Target, the YCII-related domain-containing protein from Rhodospirillaceae bacterium: MPKFEAAIYNSRARDAKIGGQQPSGISADWANVRFVEVEAMNENMALIKLDQDYPKKDGYVVEEITPV

Starting antibody Fv, numbered sequentially along each chain: VH: EVQLVESGGGLMRPGGSLKLSCAASGFSISFTGMSWVRQTPEKRLEWVAYINYDGSEKYYADTEKGRFTISRDNAKNTLYLQLSSLKIEDTAMYYCVRLPLSPRQKSYWGQGTSVTVSS VL: DIKMTQSPSSMYASLGERVTFTCKASQDVEDELSWFQQRPGKSPKTLIYRATNLEDGVPSRFSGSGSGQDYSLTISSLEYEDMGVYFCLQTFYRPSTFGGGTKLELK

This is the structural model for those sequences.
Amino acid sequence: MPKFEAAIYNSRARDAKIGGQQPSGISADWANVRFVEVEAMNENMALIKLDQDYPKKDGYVVEEITPV
Amino acid sequence: EVQLVESGGGLMRPGGSLKLSCAASGFSISFTGMSWVRQTPEKRLEWVAYINYDGSEKYYADTEKGRFTISRDNAKNTLYLQLSSLKIEDTAMYYCVRLPLSPRQKSYWGQGTSVTVSS
Amino acid sequence: DIKMTQSPSSMYASLGERVTFTCKASQDVEDELSWFQQRPGKSPKTLIYRATNLEDGVPSRFSGSGSGQDYSLTISSLEYEDMGVYFCLQTFYRPSTFGGGTKLELK
Repeated sequence: MPKFEAAIYNSRARDAKIGGQQPSGISADWANVRFVEVEAMNENMALIKLDQDYPKKDGYVVEEITPV
Repeated sequence: EVQLVESGGGLMRPGGSLKLSCAASGFSISFTGMSWVRQTPEKRLEWVAYINYDGSEKYYADTEKGRFTISRDNAKNTLYLQLSSLKIEDTAMYYCVRLPLSPRQKSYWGQGTSVTVSS
Repeated sequence: DIKMTQSPSSMYASLGERVTFTCKASQDVEDELSWFQQRPGKSPKTLIYRATNLEDGVPSRFSGSGSGQDYSLTISSLEYEDMGVYFCLQTFYRPSTFGGGTKLELK
């Protein structure tokens, strides 16, 4: 199965850090971009899996996705 | 070979509108964020706008808010910038830019398209 | 907006010299800082991303350092093709903001 690397951060965590506060319910580490590997048939399927694990509704932002 | 080719610049009067295009080749823009950056006649670089891979997030410089619209057509592999209510200070060379975060990717800058606003 | 201060606005150096450019941010930008080179008559080119990472294809004489509010770009031994203007950019705060640039000229 092909592998992809996604660059992800959490906008709520970043906004809290910018405001000098601790983010609620999310690790402060997500204020900075982190790289996540995902196995999927293609980039679009990888994005579907990423939304399940890192939902947009919880503040996660996928900035890019790259084949590995 | 990767290329970003901007077009649509020209000479405009204040208050006018212009739509810039950026055709990408050699890579797909469908899975990366894209930006517009401009260089003033004084050679200062100014970030103008950013759009994420699917267009769900767009960010603009404060001075351009409400006047410019960034958009993308992933099927055409093309980035756009709609300039409206042009001012003399919008005179610049406009660059299409891809600044990836991953070390597996390279940054790309286009050659630029010139916008001149004068009465 | 986050102010990015580059000083001096221009500098002169000789071939083979070590050159250091500085960039100061008005707030901690969390290493989300890039360096660009613009050679005369050319589009800008990325040299360094995320403060210290050398872009693929950029000569190893270039290096980035710093953290927080204070960042530096160093050319270990100046070459003829290094003439141009060097810019920094922070991308942590919105809007992203460039420094004013430092022009490098040969003596």

Every structure and binding outcome described here is a computed prediction, not a measurement.

## Round 1: heavy 106

Heavy K106, in CDR-H3, has no steady target contact. What does K to R at position 106 do?

Prediction: The modelled interaction is essentially unchanged. Arginine also finds no partner, and the starting design remains the current lead.

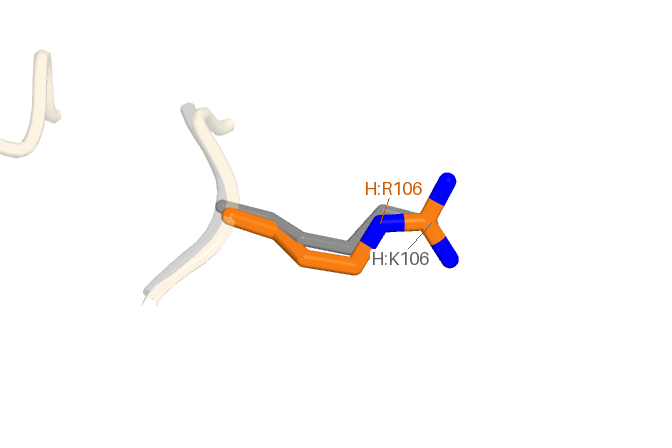
Heavy K to R at position 106 has no target residue near enough to draw; close-ups show old side chains gray, new ones orange and target residues blue. Dashes in these pictures mark polar contacts in a single prediction; only those that persist from model to model count as bonds in the text.

## Round 2: light 50

Light R50, in CDR-L2, rests against target F35. How does R to W at position 50 fare?

Prediction: Predicted affinity is about the same, and the edit is dropped. Tryptophan meets target V33 instead. Heavy L101 loses target A7, V33 and F35, but new contacts elsewhere may compensate.

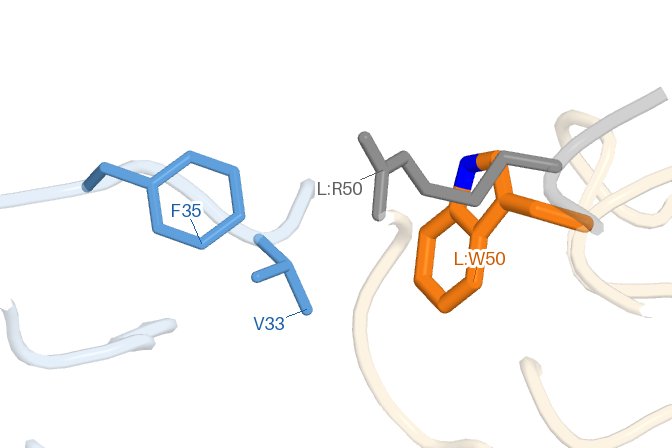
Light R to W at position 50, with target V33 and F35.

## Round 3: heavy 56 and light 92

Heavy S56 grazes target K56, while light F92 lies against target helix residues R14 and I18. What follows from heavy S to D at position 56 with light F to D at position 92?

Prediction: The pair is predicted to impair binding and is discarded. Heavy D56 forms a salt bridge with target K56, but light D92 only brushes target K17 and N32. Lost aromatic packing may be the cost, though neither edit is isolated.

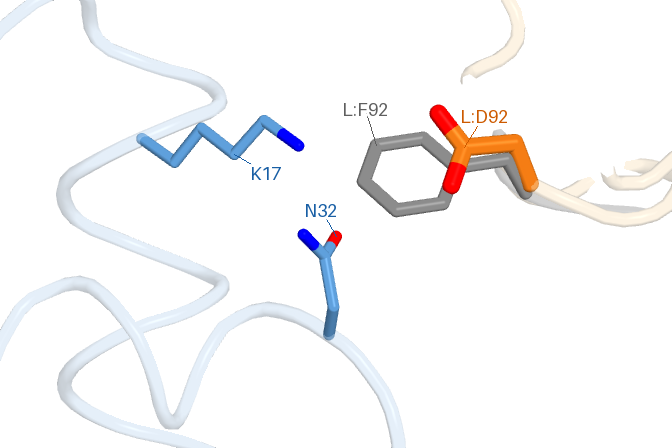
Light F to D at position 92, with target K17 and N32 and the old binder laid onto the new pose.

## Round 4: heavy 104

Heavy R104 forms a salt bridge with target E5 and touches target T66 and V68. What about R to L at position 104?

Prediction: Little changes in predicted affinity, so arginine stays. Leucine retains only target T66, suggesting the salt bridge is dispensable.

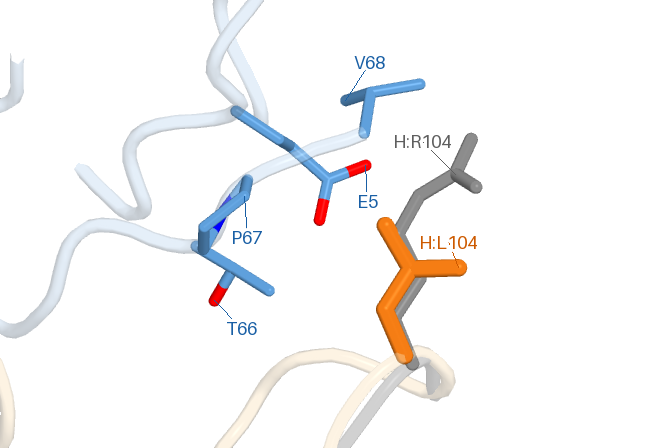
Heavy R to L at position 104, with target E5, T66, P67 and V68.

## Round 5: heavy 59

Heavy Y59, in CDR-H2, skims target Y9. Does Y to Q at position 59 matter?

Prediction: Modelled binding holds level, and tyrosine stays. Glutamine makes no steady contact, but there was probably little to lose.

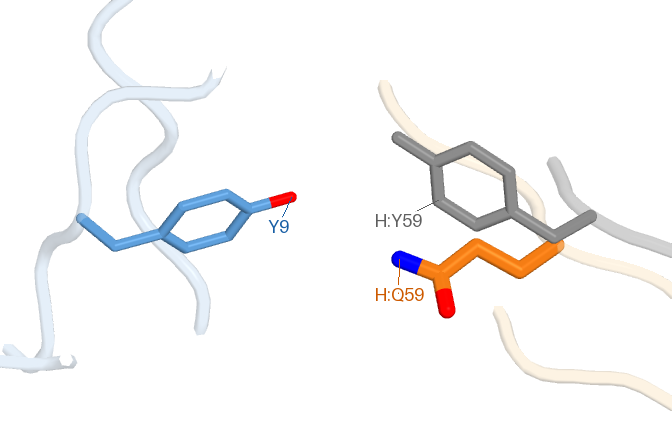
Heavy Y to Q at position 59, with target Y9.

## Round 6: heavy 105

Heavy Q105 sits against T66 on a target strand. What does Q to R at position 105 bring?

Prediction: Expected binding is similar, and the edit is not kept. Arginine adds hydrogen bonds to target T66 and the I65 backbone, with no evident net benefit.

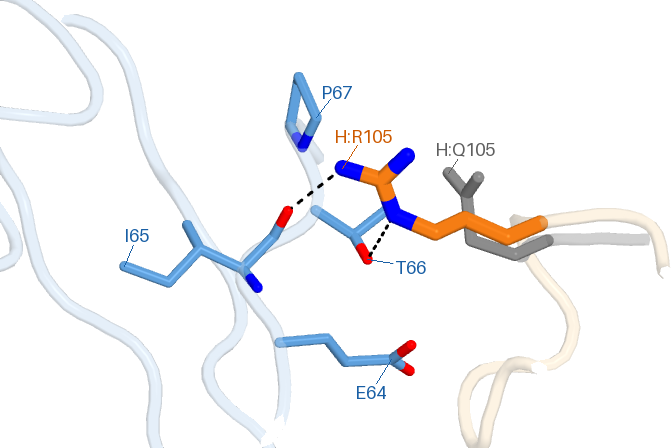
Heavy Q to R at position 105, with target E64, I65, T66 and P67.

## Round 7: heavy 103

Heavy P103, in CDR-H3, just reaches target F35. How does P to K at position 103 fare?

Prediction: The modelled interaction gets stronger, and this becomes the current lead. Lysine has no steady target contact, so direct contacts do not explain the gain. Removing proline may relax the loop, or positive charge may suit the acidic surface nearby.

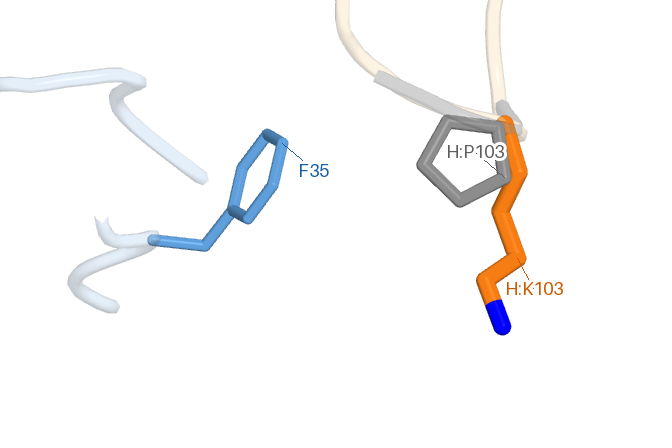
Heavy P to K at position 103, with target F35.

## Round 8: light 50

Light R50 still touches target F35. What does R to W at position 50 do with heavy K103 present?

Prediction: Predicted affinity is lower, so arginine stays. Tryptophan again meets target V33, and heavy L101 loses target A7 and V33. Heavy Y50 also loses its hydrogen bond to target E63. Whether the bulky ring is tolerated seems to depend on the surrounding sequence.

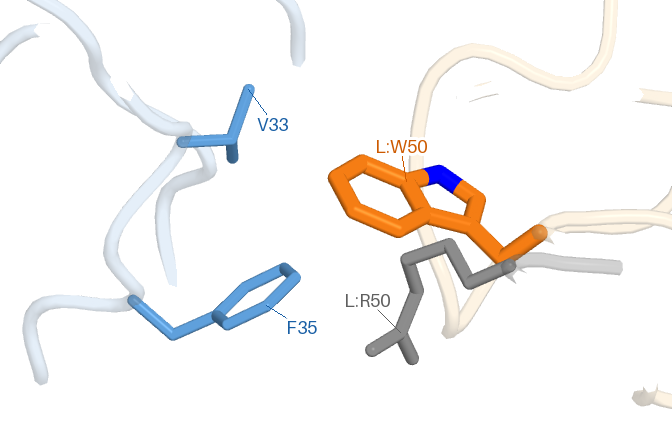
Light R to W at position 50, with target V33 and F35.

## Round 9: heavy 54 and 102

Heavy D54 forms a salt bridge with target K56. Heavy S102 hydrogen-bonds to target E5 and, through backbone, E64. What follows from D to N at position 54 with S to F at position 102?

Prediction: This is expected to be a much weaker binder, and both edits are dropped. Heavy N54 has no steady partner. Heavy F102 spreads across the target strands, but heavy L101 loses target V33, F35 and its backbone bond to E64. The ring may displace its neighbor, though the lost salt bridge could also contribute.

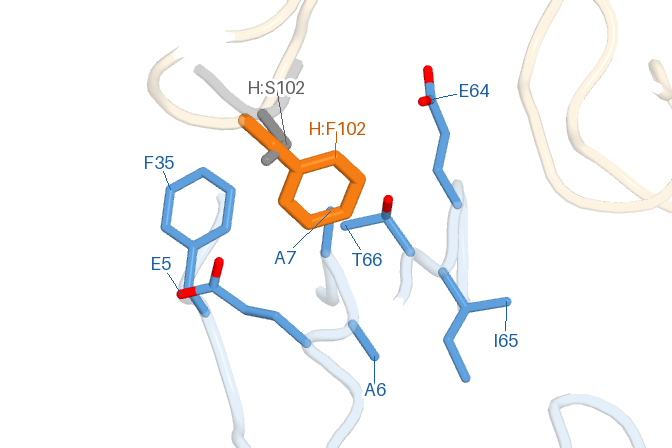
Heavy S to F at position 102, with target E5, A6, A7, F35, E64, I65 and T66.

## Round 10: heavy 105 and light 30

Heavy Q105 touches and hydrogen-bonds to target T66. Light E30 forms a salt bridge with target K17 and a hydrogen bond with N32. What about heavy Q to R at position 105 with light E to L at position 30?

Prediction: The pair is predicted to improve binding, and both edits enter the current lead. Heavy R105 keeps target T66, adds E64 and bonds to the I65 backbone. Light L30 nestles against target K17 and N32, keeping a backbone bond to the latter. Round 6 hints that leucine matters, but it used a different lead, so credit stays with the pair.

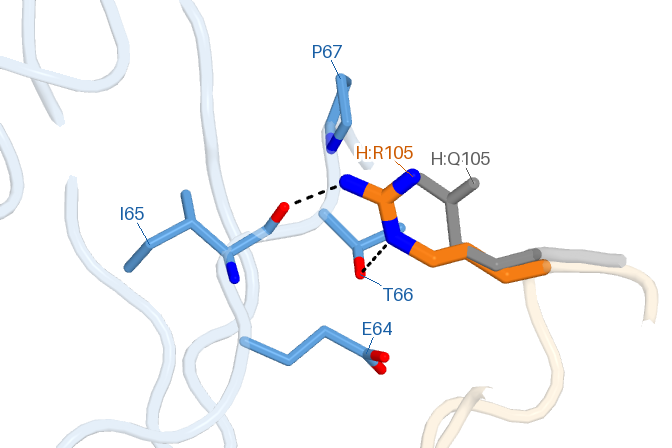
Heavy Q to R at position 105, with target E64, I65, T66 and P67.

## Round 11: heavy 101 and 104

Heavy L101 contacts target A7, V33, F35 and E63, with a backbone bond to E64. Heavy R104 pairs with target E5 and touches T66 and V68. What do L to K at position 101 and R to T at position 104 do?

Prediction: Predicted affinity is far lower, and neither is kept. Heavy K101 retains only target F35 and the backbone bond, while heavy T104 bonds to target E5 and touches V68. Since position 104 tolerated leucine, burying charge in a hydrophobic patch is the likelier, unproven, cause.

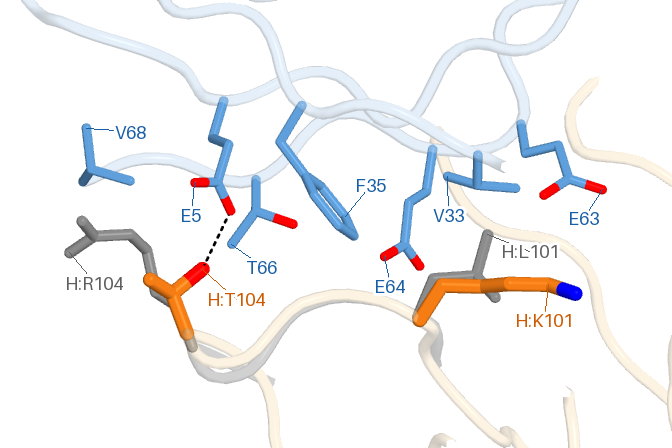
Heavy L to K at position 101 and R to T at position 104, with target E5, V33, F35, E63, E64, T66 and V68.

## Round 12: heavy 33

Heavy G33, in CDR-H1, grazes target E63. What does G to S at position 33 do?

Prediction: The edit is predicted to weaken binding, so glycine stays. Serine also just grazes target E63, leaving the cause unclear. Heavy E57 now sits near that glutamate and may repel it.

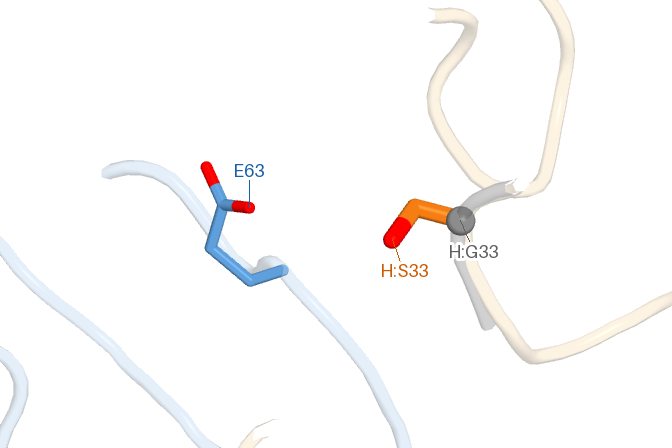
Heavy G to S at position 33, with target E63.

## Round 13: heavy 102

Heavy S102 hydrogen-bonds to target E5 and, through backbone, E64. How does S to Y at position 102 fare?

Prediction: The modelled interaction gets much weaker, and serine stays. Tyrosine loses both bonds and takes target A7, V33 and F35 from heavy L101. As with phenylalanine, a large ring appears to crowd out the leucine.

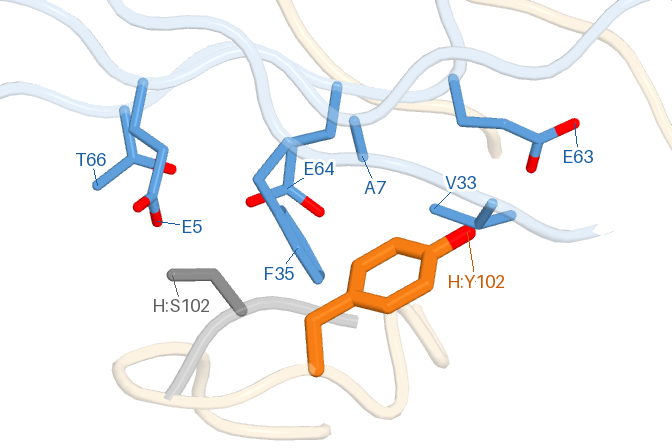
Heavy S to Y at position 102, with target E5, A7, V33, F35, E63, E64 and T66.

## Round 14: light 93

Light Y93, in CDR-L3, leans on target I18. What about Y to R at position 93?

Prediction: This is expected to be a stronger binder and becomes the current lead. Arginine still touches target I18. Salt bridges appear from light E32 to target R14 and from heavy R105 to target E64, so the benefit may be indirect.

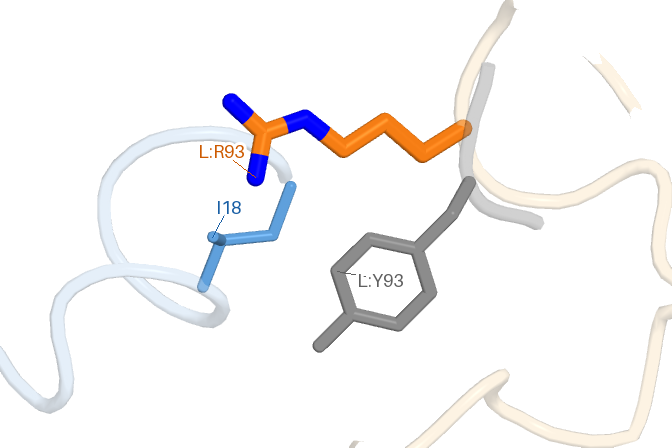
Light Y to R at position 93, with target I18.

## Round 15: heavy 52

Heavy N52, in CDR-H2, has no steady target contact. What does N to L at position 52 bring?

Prediction: Predicted affinity is about level, and asparagine stays. Leucine reaches target V61 and E63, but heavy R105 loses its salt bridge, perhaps offsetting the gain.

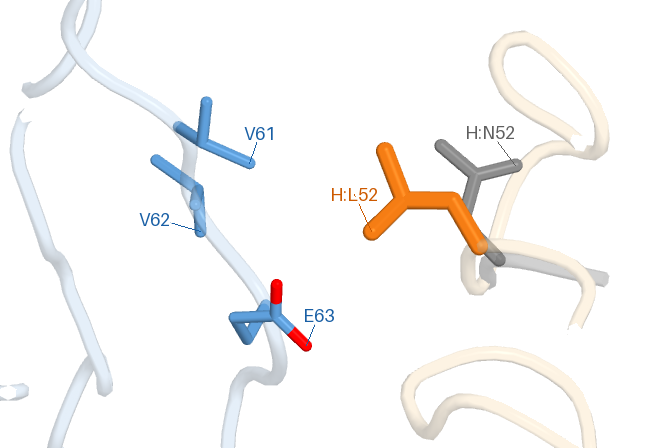
Heavy N to L at position 52, with target V61, V62 and E63.

## Round 16: light 50

Light R50 lies against target F35. What follows from R to D at position 50?

Prediction: The edit is predicted to impair binding severely and is discarded. Aspartate makes no steady contact. It is probably too short to reach this patch, which arginine and tryptophan both touch, and its negative charge may also be unfavorable.

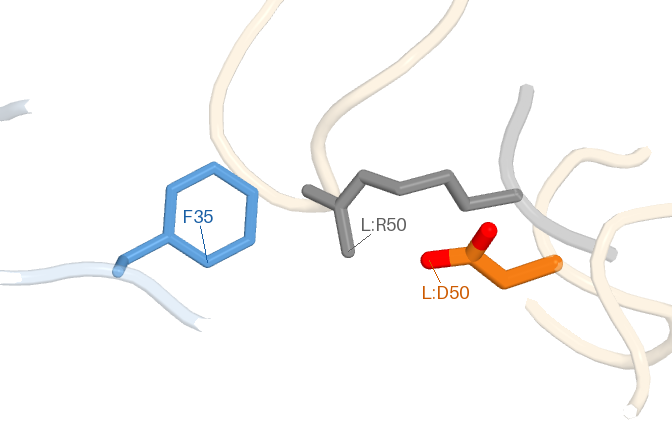
Light R to D at position 50, with target F35.

## Round 17: heavy 100

Heavy P100, in CDR-H3, brushes target E64. Does P to R at position 100 matter?

Prediction: Modelled binding is much the same, so proline stays. Arginine likewise only brushes target E64, forming no salt bridge.

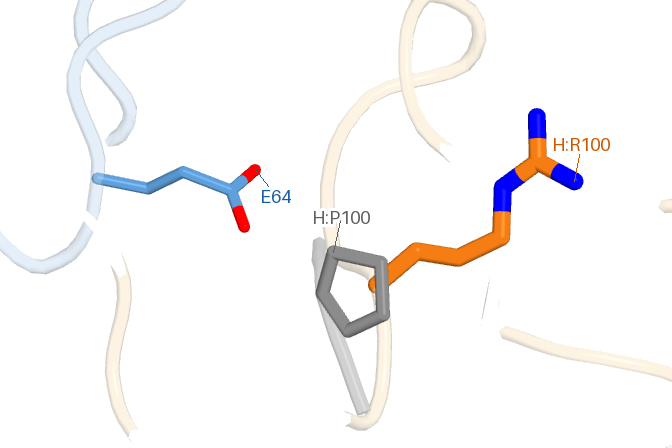
Heavy P to R at position 100, with target E64.

## What the predictions favor

The best design comes from round 14 and is predicted to bind far more strongly than the start. It carries heavy K103 and R105 and light L30 and R93.

Final sequence: VH: EVQLVESGGGLMRPGGSLKLSCAASGFSISFTGMSWVRQTPEKRLEWVAYINYDGSEKYYADTEKGRFTISRDNAKNTLYLQLSSLKIEDTAMYYCVRLPLSKRRKSYWGQGTSVTVSS VL: DIKMTQSPSSMYASLGERVTFTCKASQDVLDELSWFQQRPGKSPKTLIYRATNLEDGVPSRFSGSGSGQDYSLTISSLEYEDMGVYFCLQTFRRPSTFGGGTKLELK

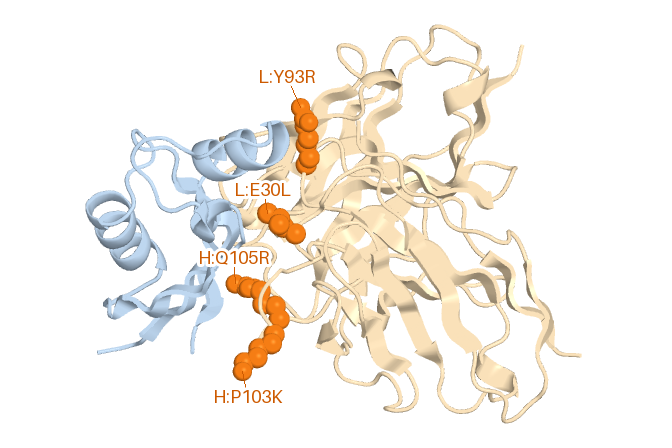
The final complex, with target pale blue, binder pale orange and side chains changed from the start as orange spheres.

The predictions favor a hydrophobic leucine at heavy 101 against target A7, V33 and F35, a small polar serine at heavy 102 bonding to target E5, and arginine at light 50 against target F35. Along the target's E63 to T66 strand, they favor polar partners: tyrosine at heavy 50, arginine at heavy 105 and light 94, and backbone bonds from heavy F31 and L101. Glycine suits heavy 33, and lysine is preferred to proline at heavy 103.

Around target R14, K17 and I18, the favored arrangement has phenylalanine at light 92, arginine at light 93, leucine at light 30 and glutamate at light 32.

The predictions argue against aromatics at heavy 102, aspartate or tryptophan at light 50 and, less certainly, charge at heavy 101 or light 92. New contacts that displace heavy L101 bring no predicted gain.